How does a small protein grip a surface that is both greasy and charged? This site on MoaE, a molybdenum cofactor biosynthesis protein from Thermofilum, sets tryptophans and tyrosines beside arginines, lysines and glutamates. A partner has to cover the rings while compensating any polar group it strips of water.

Target sequence: MAQKGFIRVGFVEKIEPAQLLGDFLGSLGREAGAVTIFTGRIKGNMEGKKVNSLVYEAAEPYSTQSLEKIAREELEKNGLLGIMIYHKKGEAFPGEPVLFIAVASVSRKEAVNGLYTVLERVKHEAYVWKLEKREDGDYWIIGDSKRVPRKER

Starting minibinder sequence: MKSKASRSAIELLEDLLEAFGGNAKVIEESEKDGIKTTVYQFKDDDFSFKVTYLTDLSKDDPTAINISVE

Every structure and outcome here is computed, and none is measured at the bench. The 70-residue binder meets the site with a helix and several strands, and any residue numbered above 70 is the target's. Each variant makes swaps in the working design, the best binder so far, which at first is the starting sequence.

## Variant 1

Is the F20Y variant a stronger binder than the working design?

Prediction: No, about equivalent. This helix position only grazes the target's K146 and V148, with or without the added hydroxyl. The swap is not kept.

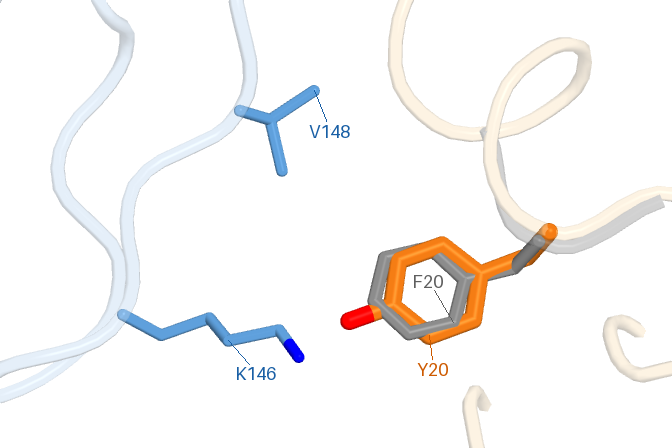
F20Y beside K146 and V148, with the old side chain gray, the new one orange and target residues blue. Only one of the repeated predictions is pictured each time, with dashes for its possible hydrogen bonds; the text follows the consensus of the predictions, so the two can differ.

## Variant 2

Do E11A, L12Y, L54F and T63Y affect binding?

Prediction: They seem to: binding weakens greatly. Alanine cannot keep binder E11's salt bridge to target R150, and binder position 54 loses target Y62. New contacts, including a hydrogen bond from binder Y12 to the target's I141 backbone, apparently do not compensate.

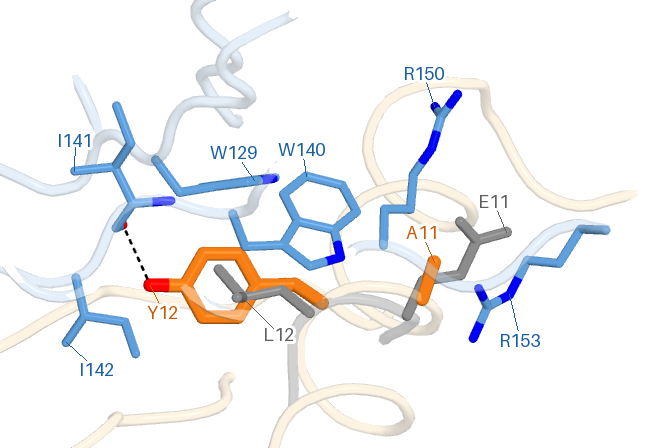
L12Y and E11A with target W129, W140, I141 and R150.

## Variant 3

What is your best estimate: do S8F, F49L, T52I and S68Y strengthen, weaken or preserve binding?

Prediction: They weaken it sharply, by this estimate. Binder F8 reaches target W140 but lacks the hydroxyl that hydrogen-bonds to W129. The strand swaps also loosen contact with target I142, Y127 and H124, so the blame may be shared.

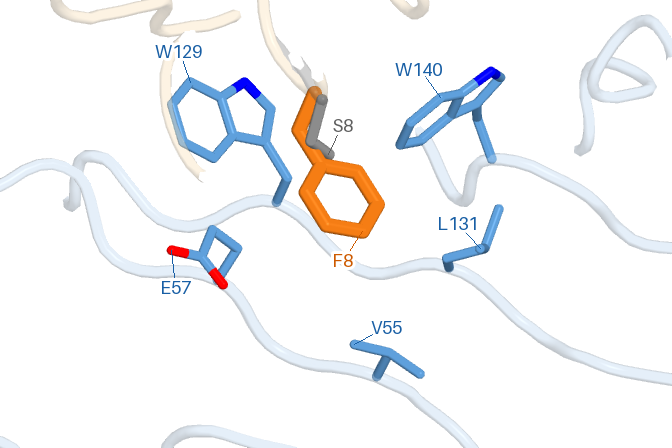
S8F with target E57, W129 and W140.

## Variant 4

Suppose you could order a variant with A5K, F49M, N66Y and V69Y. Would it bind better or worse than the working design?

Prediction: Worse; modelled binding drops. Binder N66's amide hydrogen-bonds to the target backbone at H124 and A126, a fit the much larger tyrosine does not reproduce. Binder position 69 loses its backbone bond to H124, and position 5 leaves target A59 and W129.

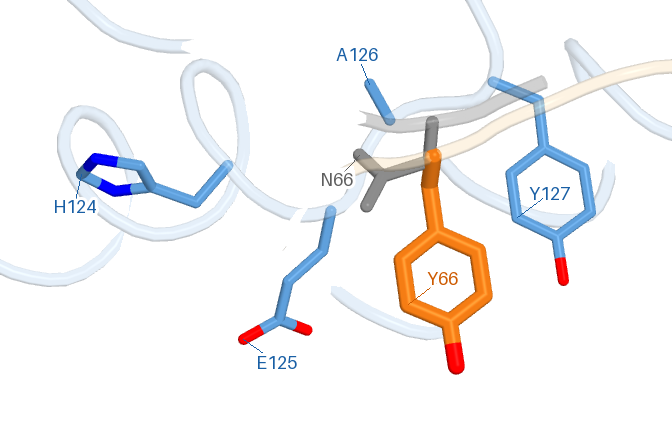
N66Y with target H124, E125, A126 and Y127.

## Variant 5

Might a variant with A5L, L12I, F20Y and L54F bind more poorly?

Prediction: Yes, much poorer binding is expected. Binder position 5 loses target W129, and the unchanged S8 loses its hydrogen bond to that ring, perhaps because the larger leucine shifts the helix. Binder F54 again misses target Y62.

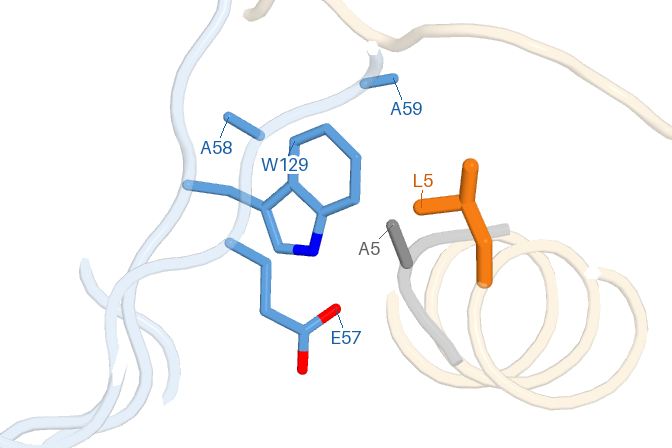
A5L with target E57, A59 and W129.

## Variant 6

Assume S8F, L12F, L54T and I67F are introduced. Does binding drop?

Prediction: Yes, it is predicted to drop steeply. Binder F8 and F12 touch more of the target, but position 8's hydrogen bond to W129 disappears, and the short T54 reaches neither target Y62 nor Y127. More hydrophobic contact in one place need not make a better interface.

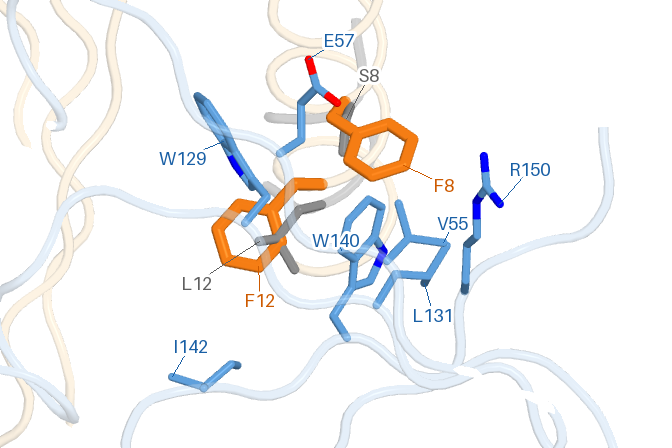
S8F and L12F with target W129, L131, W140 and I142.

## Variant 7

Do S8I, L12W, L54Y and T63Y make a stronger binder than the working design?

Prediction: No, a far weaker one. The pattern repeats: bulkier helix residues add contacts with target W140 and I142, while position 8 gives up its hydrogen bond. Binder Y54 loses target Y62 and only brushes Y127.

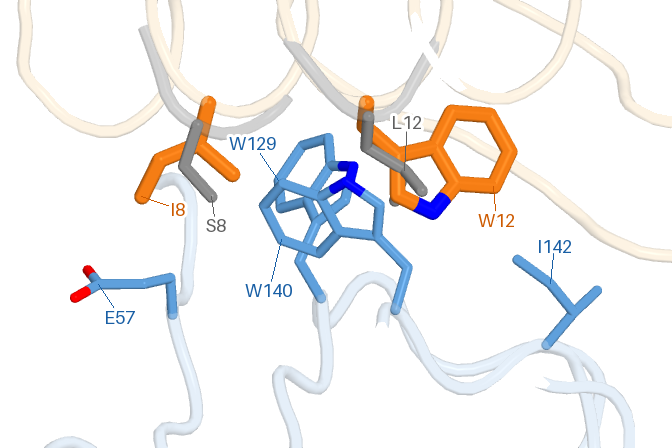
S8I and L12W with target W129, W140 and I142.

## Variant 8

Do E11D, D15S, S68N and V69E change how well the binder holds?

Prediction: They seem to: binding weakens. Binder S15 keeps aspartate's hydrogen bonds to target W140 and the K151 backbone but cannot form its salt bridge with R153, so the charge may matter. Binder D11 still pairs with R150, while position 69 trades its old contacts for hydrogen bonds to target D144 and S145.

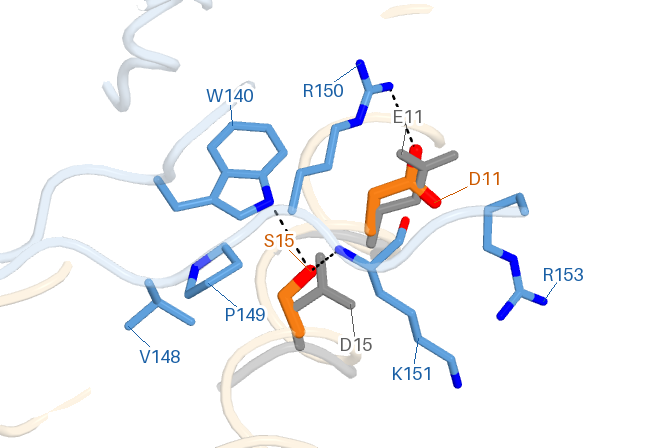
D15S and E11D with target W140, R150, K151 and R153.

## Variant 9

Would you estimate that R7Q strengthens, weakens or preserves binding?

Prediction: Preserves it, by this estimate. Neither side chain at this helix position makes lasting contact with the target, which probably explains the indifference. The working design keeps R7.

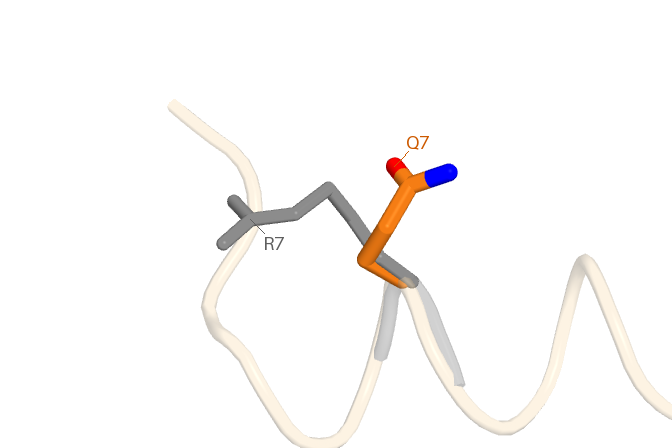
R7Q, with no target residue near enough to draw.

## Variant 10

Does a variant with E14M, L54W, I65V and V69L bind better or worse than the working design?

Prediction: Worse; computed binding falls. Binder W54 still touches target Y62 and Y127, but M14 cannot form a salt bridge with R153. On the last strand, the shorter V65 scarcely reaches target W129, and L69 loses the backbone bond to H124. Any of these could contribute.

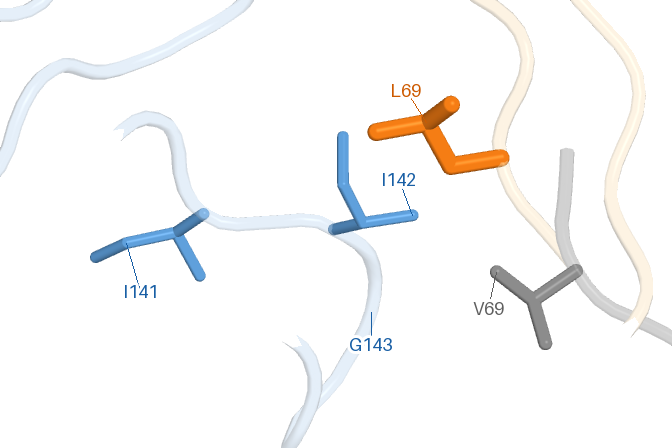
V69L with target I141, I142 and G143, the old binder laid onto the new pose.

## Variant 11

Might D45E be expected to make binding poorer?

Prediction: No; binding should be similar. Both acids sit in a binder loop without engaging the target. Binder S68 gains a hydrogen bond to the target's H124 backbone, to no evident benefit, and the swap is set aside.

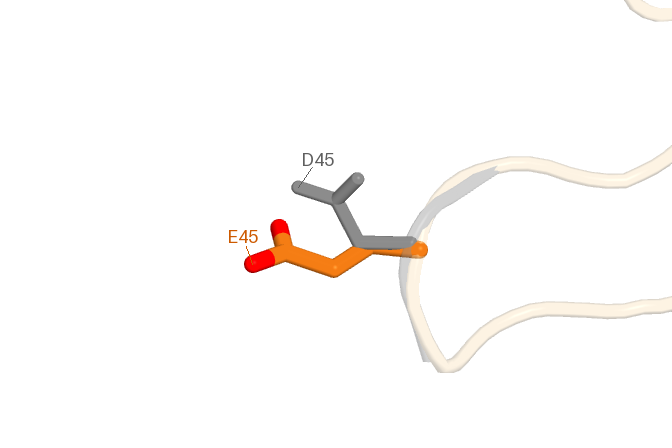
D45E, with no target residue near enough to draw.

## Variant 12

Assume we introduce S8N, E11Q, T52W and V69S. Does binding fall?

Prediction: Yes, it is predicted to fall a long way. Binder N8 hydrogen-bonds to target E57 instead of W129, so polarity alone does not reproduce serine's role. Neutral Q11 loses the salt bridge to target R150, and binder W52 leaves Y127.

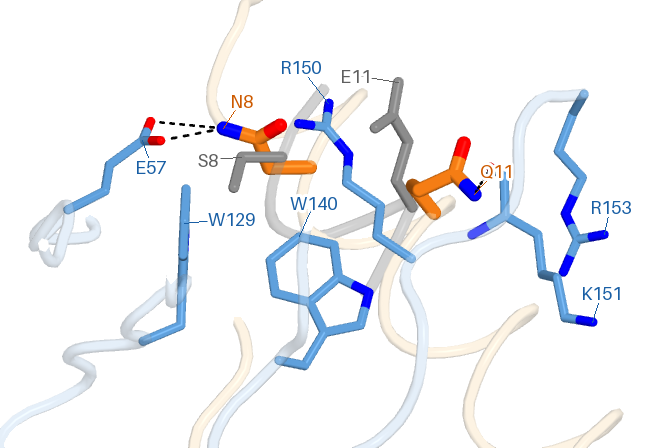
E11Q and S8N with target E57, W129, W140 and R150.

## Variant 13

Is a variant with E11I, F20S, D56R and I65K stronger than the working design?

Prediction: No, much weaker. Binder position 11 loses its salt bridge to R150, and position 56 its hydrogen bond to target Y62. Binder K65 lies against target Y127 instead of W129, plausibly because a charged tip suits that nonpolar contact poorly.

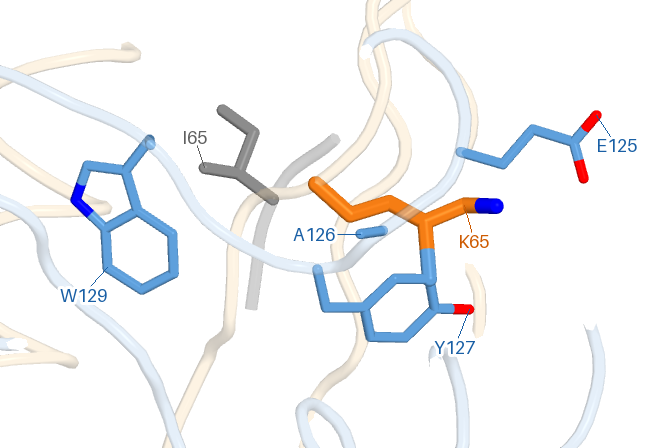
I65K with target Y127 and W129.

## Variant 14

Do A5T, E14R, F20M and I35W affect binding?

Prediction: They seem to: binding weakens severely. The variant cannot be placed reliably on the target, so contacts cannot explain the result. Repulsion between binder R14 and target R153, the partner of E14, is only a guess.

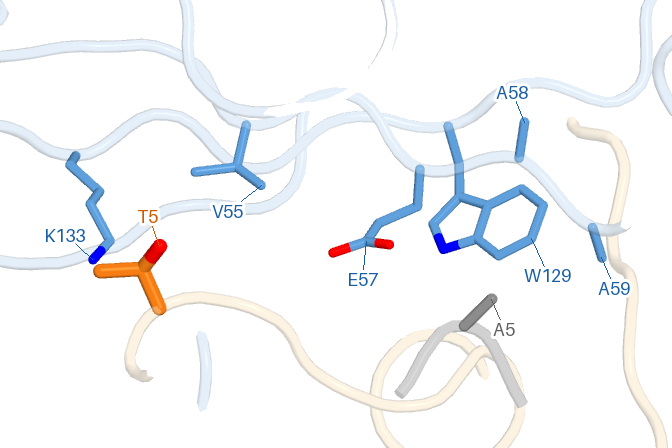
A5T near target A59 and W129, the variant laid onto the earlier design's pose.

## Variant 15

By your best estimate, does F47I strengthen, weaken or preserve binding?

Prediction: Strengthens, by this estimate. On the binder's third strand, isoleucine stays against target K146 and gives up I142. A lost contact does not explain a gain, though a beta-branched residue may suit the strand better. F47I enters the working design.

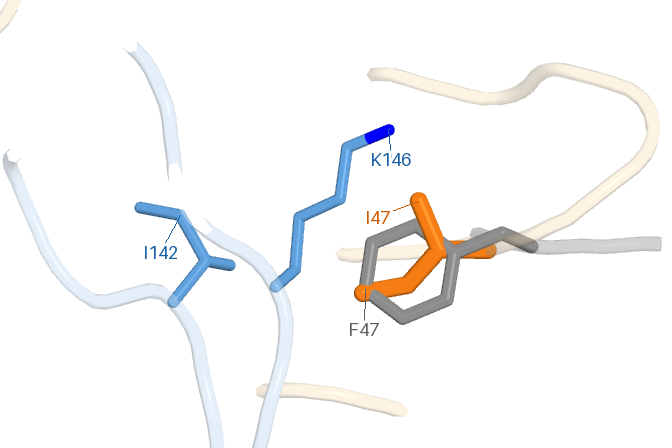
F47I with target I142 and K146.

## Variant 16

If you ordered a variant adding F20Y, D46E, P62E and I65L, would it bind better or worse?

Prediction: Better; modelled binding improves. In a binder loop, the longer E46 forms a salt bridge with target K146. Binder L65 keeps a nonpolar contact with W129, Y20 stays peripheral, and E62 loses proline's contact with target Y62. The salt bridge may help, but no swap can be credited alone. All four are carried forward.

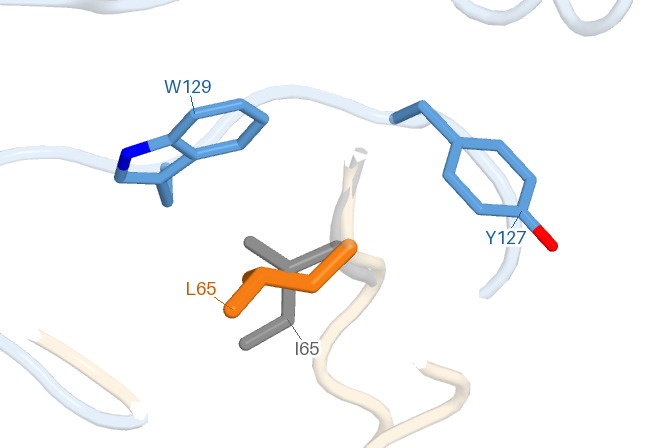
I65L with target Y127 and W129.

## Variant 17

Might L17K, V26K, Q41R and D45E make a poorer binder?

Prediction: No; it should bind better. None of these positions holds the target before or after, so any effect is presumably indirect. Elsewhere, binder S68 gains a hydrogen bond to H124, and binder E62 and A64 meet target Y62 and Y127 respectively, while binder K4 loses its salt bridge to target E57. All four swaps join the working design.

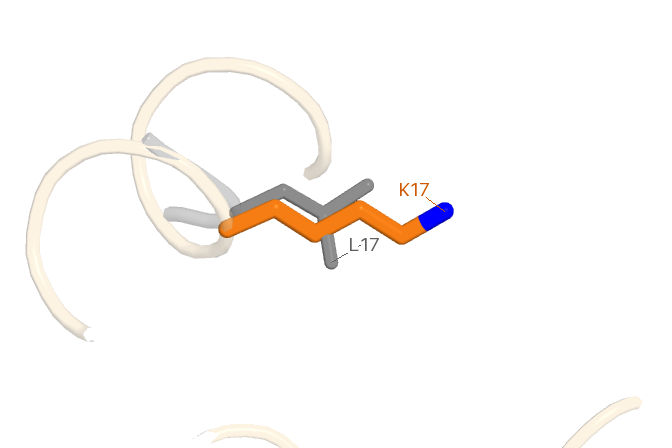
L17K, with no target residue near enough to draw.

## Variant 18

Assume D15V, L16M, T52M and K59Y are introduced. Does binding drop?

Prediction: Yes, a large drop is predicted. Binder V15 still lies against target W140 and K151, but it has neither aspartate's hydrogen bonds nor its salt bridge to R153. Binder E14 also loses its bridge to R153. Losing this polar network is a likely cause, though the other swaps may contribute.

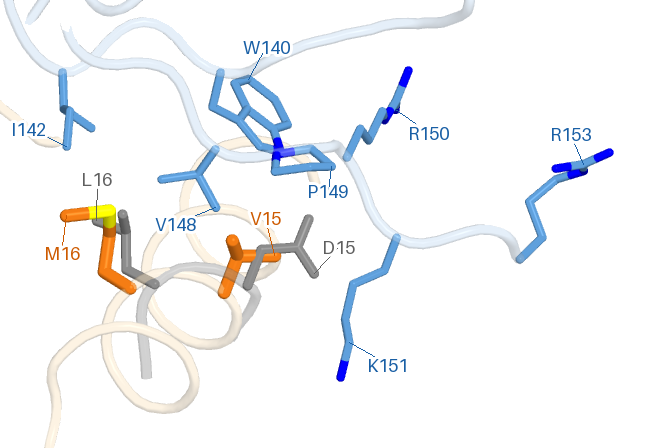
D15V and L16M with target W140, I142, K151 and R153.

## Variant 19

Do E11Q, E14D, D15H and E62D give a stronger binder than the working design?

Prediction: No, a far weaker one. Binder H15 keeps a hydrogen bond to W140, and binder D62 still touches target Y62. But the helix's salt bridges to R150 and R153 vanish. Even D14, still acidic, makes no lasting contact, suggesting that reach matters alongside charge.

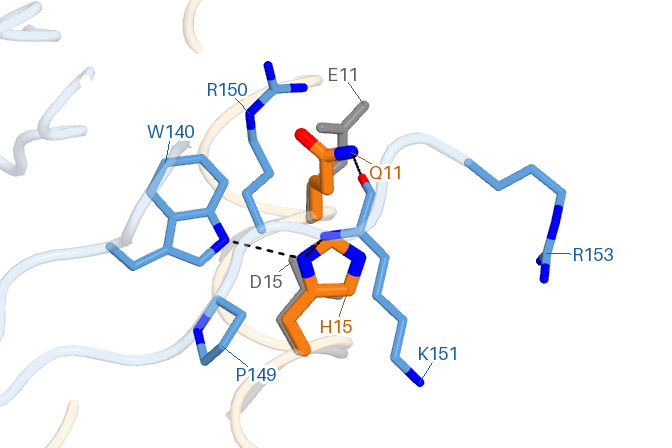
D15H and E11Q with target W140, R150, K151 and R153.

## What does this target want?

The best design is variant 17, which carries L17K, F20Y, V26K, Q41R, D45E, D46E, F47I, P62E and I65L. It is predicted to bind far better than the start, and its interface is modelled with confidence.

Final sequence: MKSKASRSAIELLEDLKEAYGGNAKKIEESEKDGIKTTVYRFKDEEISFKVTYLTDLSKDDETALNISVE

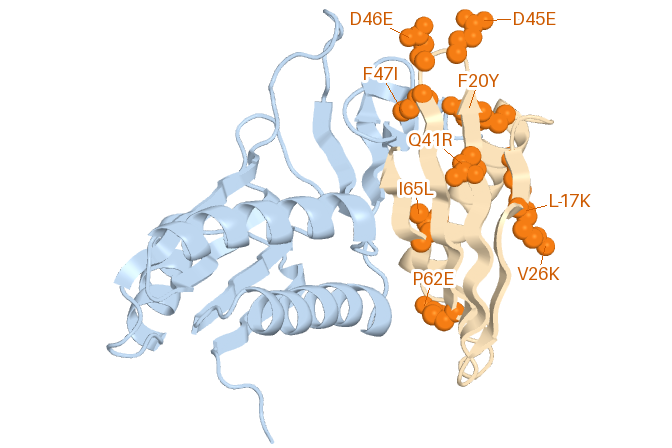
The final complex, with the target pale blue, the binder pale orange and side chains that differ from the start as orange spheres.

Along the binder's helix, the predictions favor small residues at 5, 8 and 9 around target A59 and W129, with serine at 8 supplying a hydrogen bond. They favor leucine at 12 against W129 and W140, and acids at 11, 14 and 15 facing the target's R150 and R153.

On the strands, they favor binder L54 against target Y62 and Y127, with D56 hydrogen-bonding to that Y62 and N66 to the target backbone. Medium-sized aliphatic residues suit the rest: isoleucine or leucine at binder position 65 against W129, valine at 69 against I142, and isoleucine at 47 beside K146.

The predictions disfavor crowding the target's tryptophans with larger side chains, neutralizing the helix's acids, and trading hydrogen bonds for bulk. These lessons are inferred mostly from grouped swaps, and only F47I yields a predicted gain by itself. The favored variants keep the central polar contacts and make most of their changes at the rim of the interface or beyond it.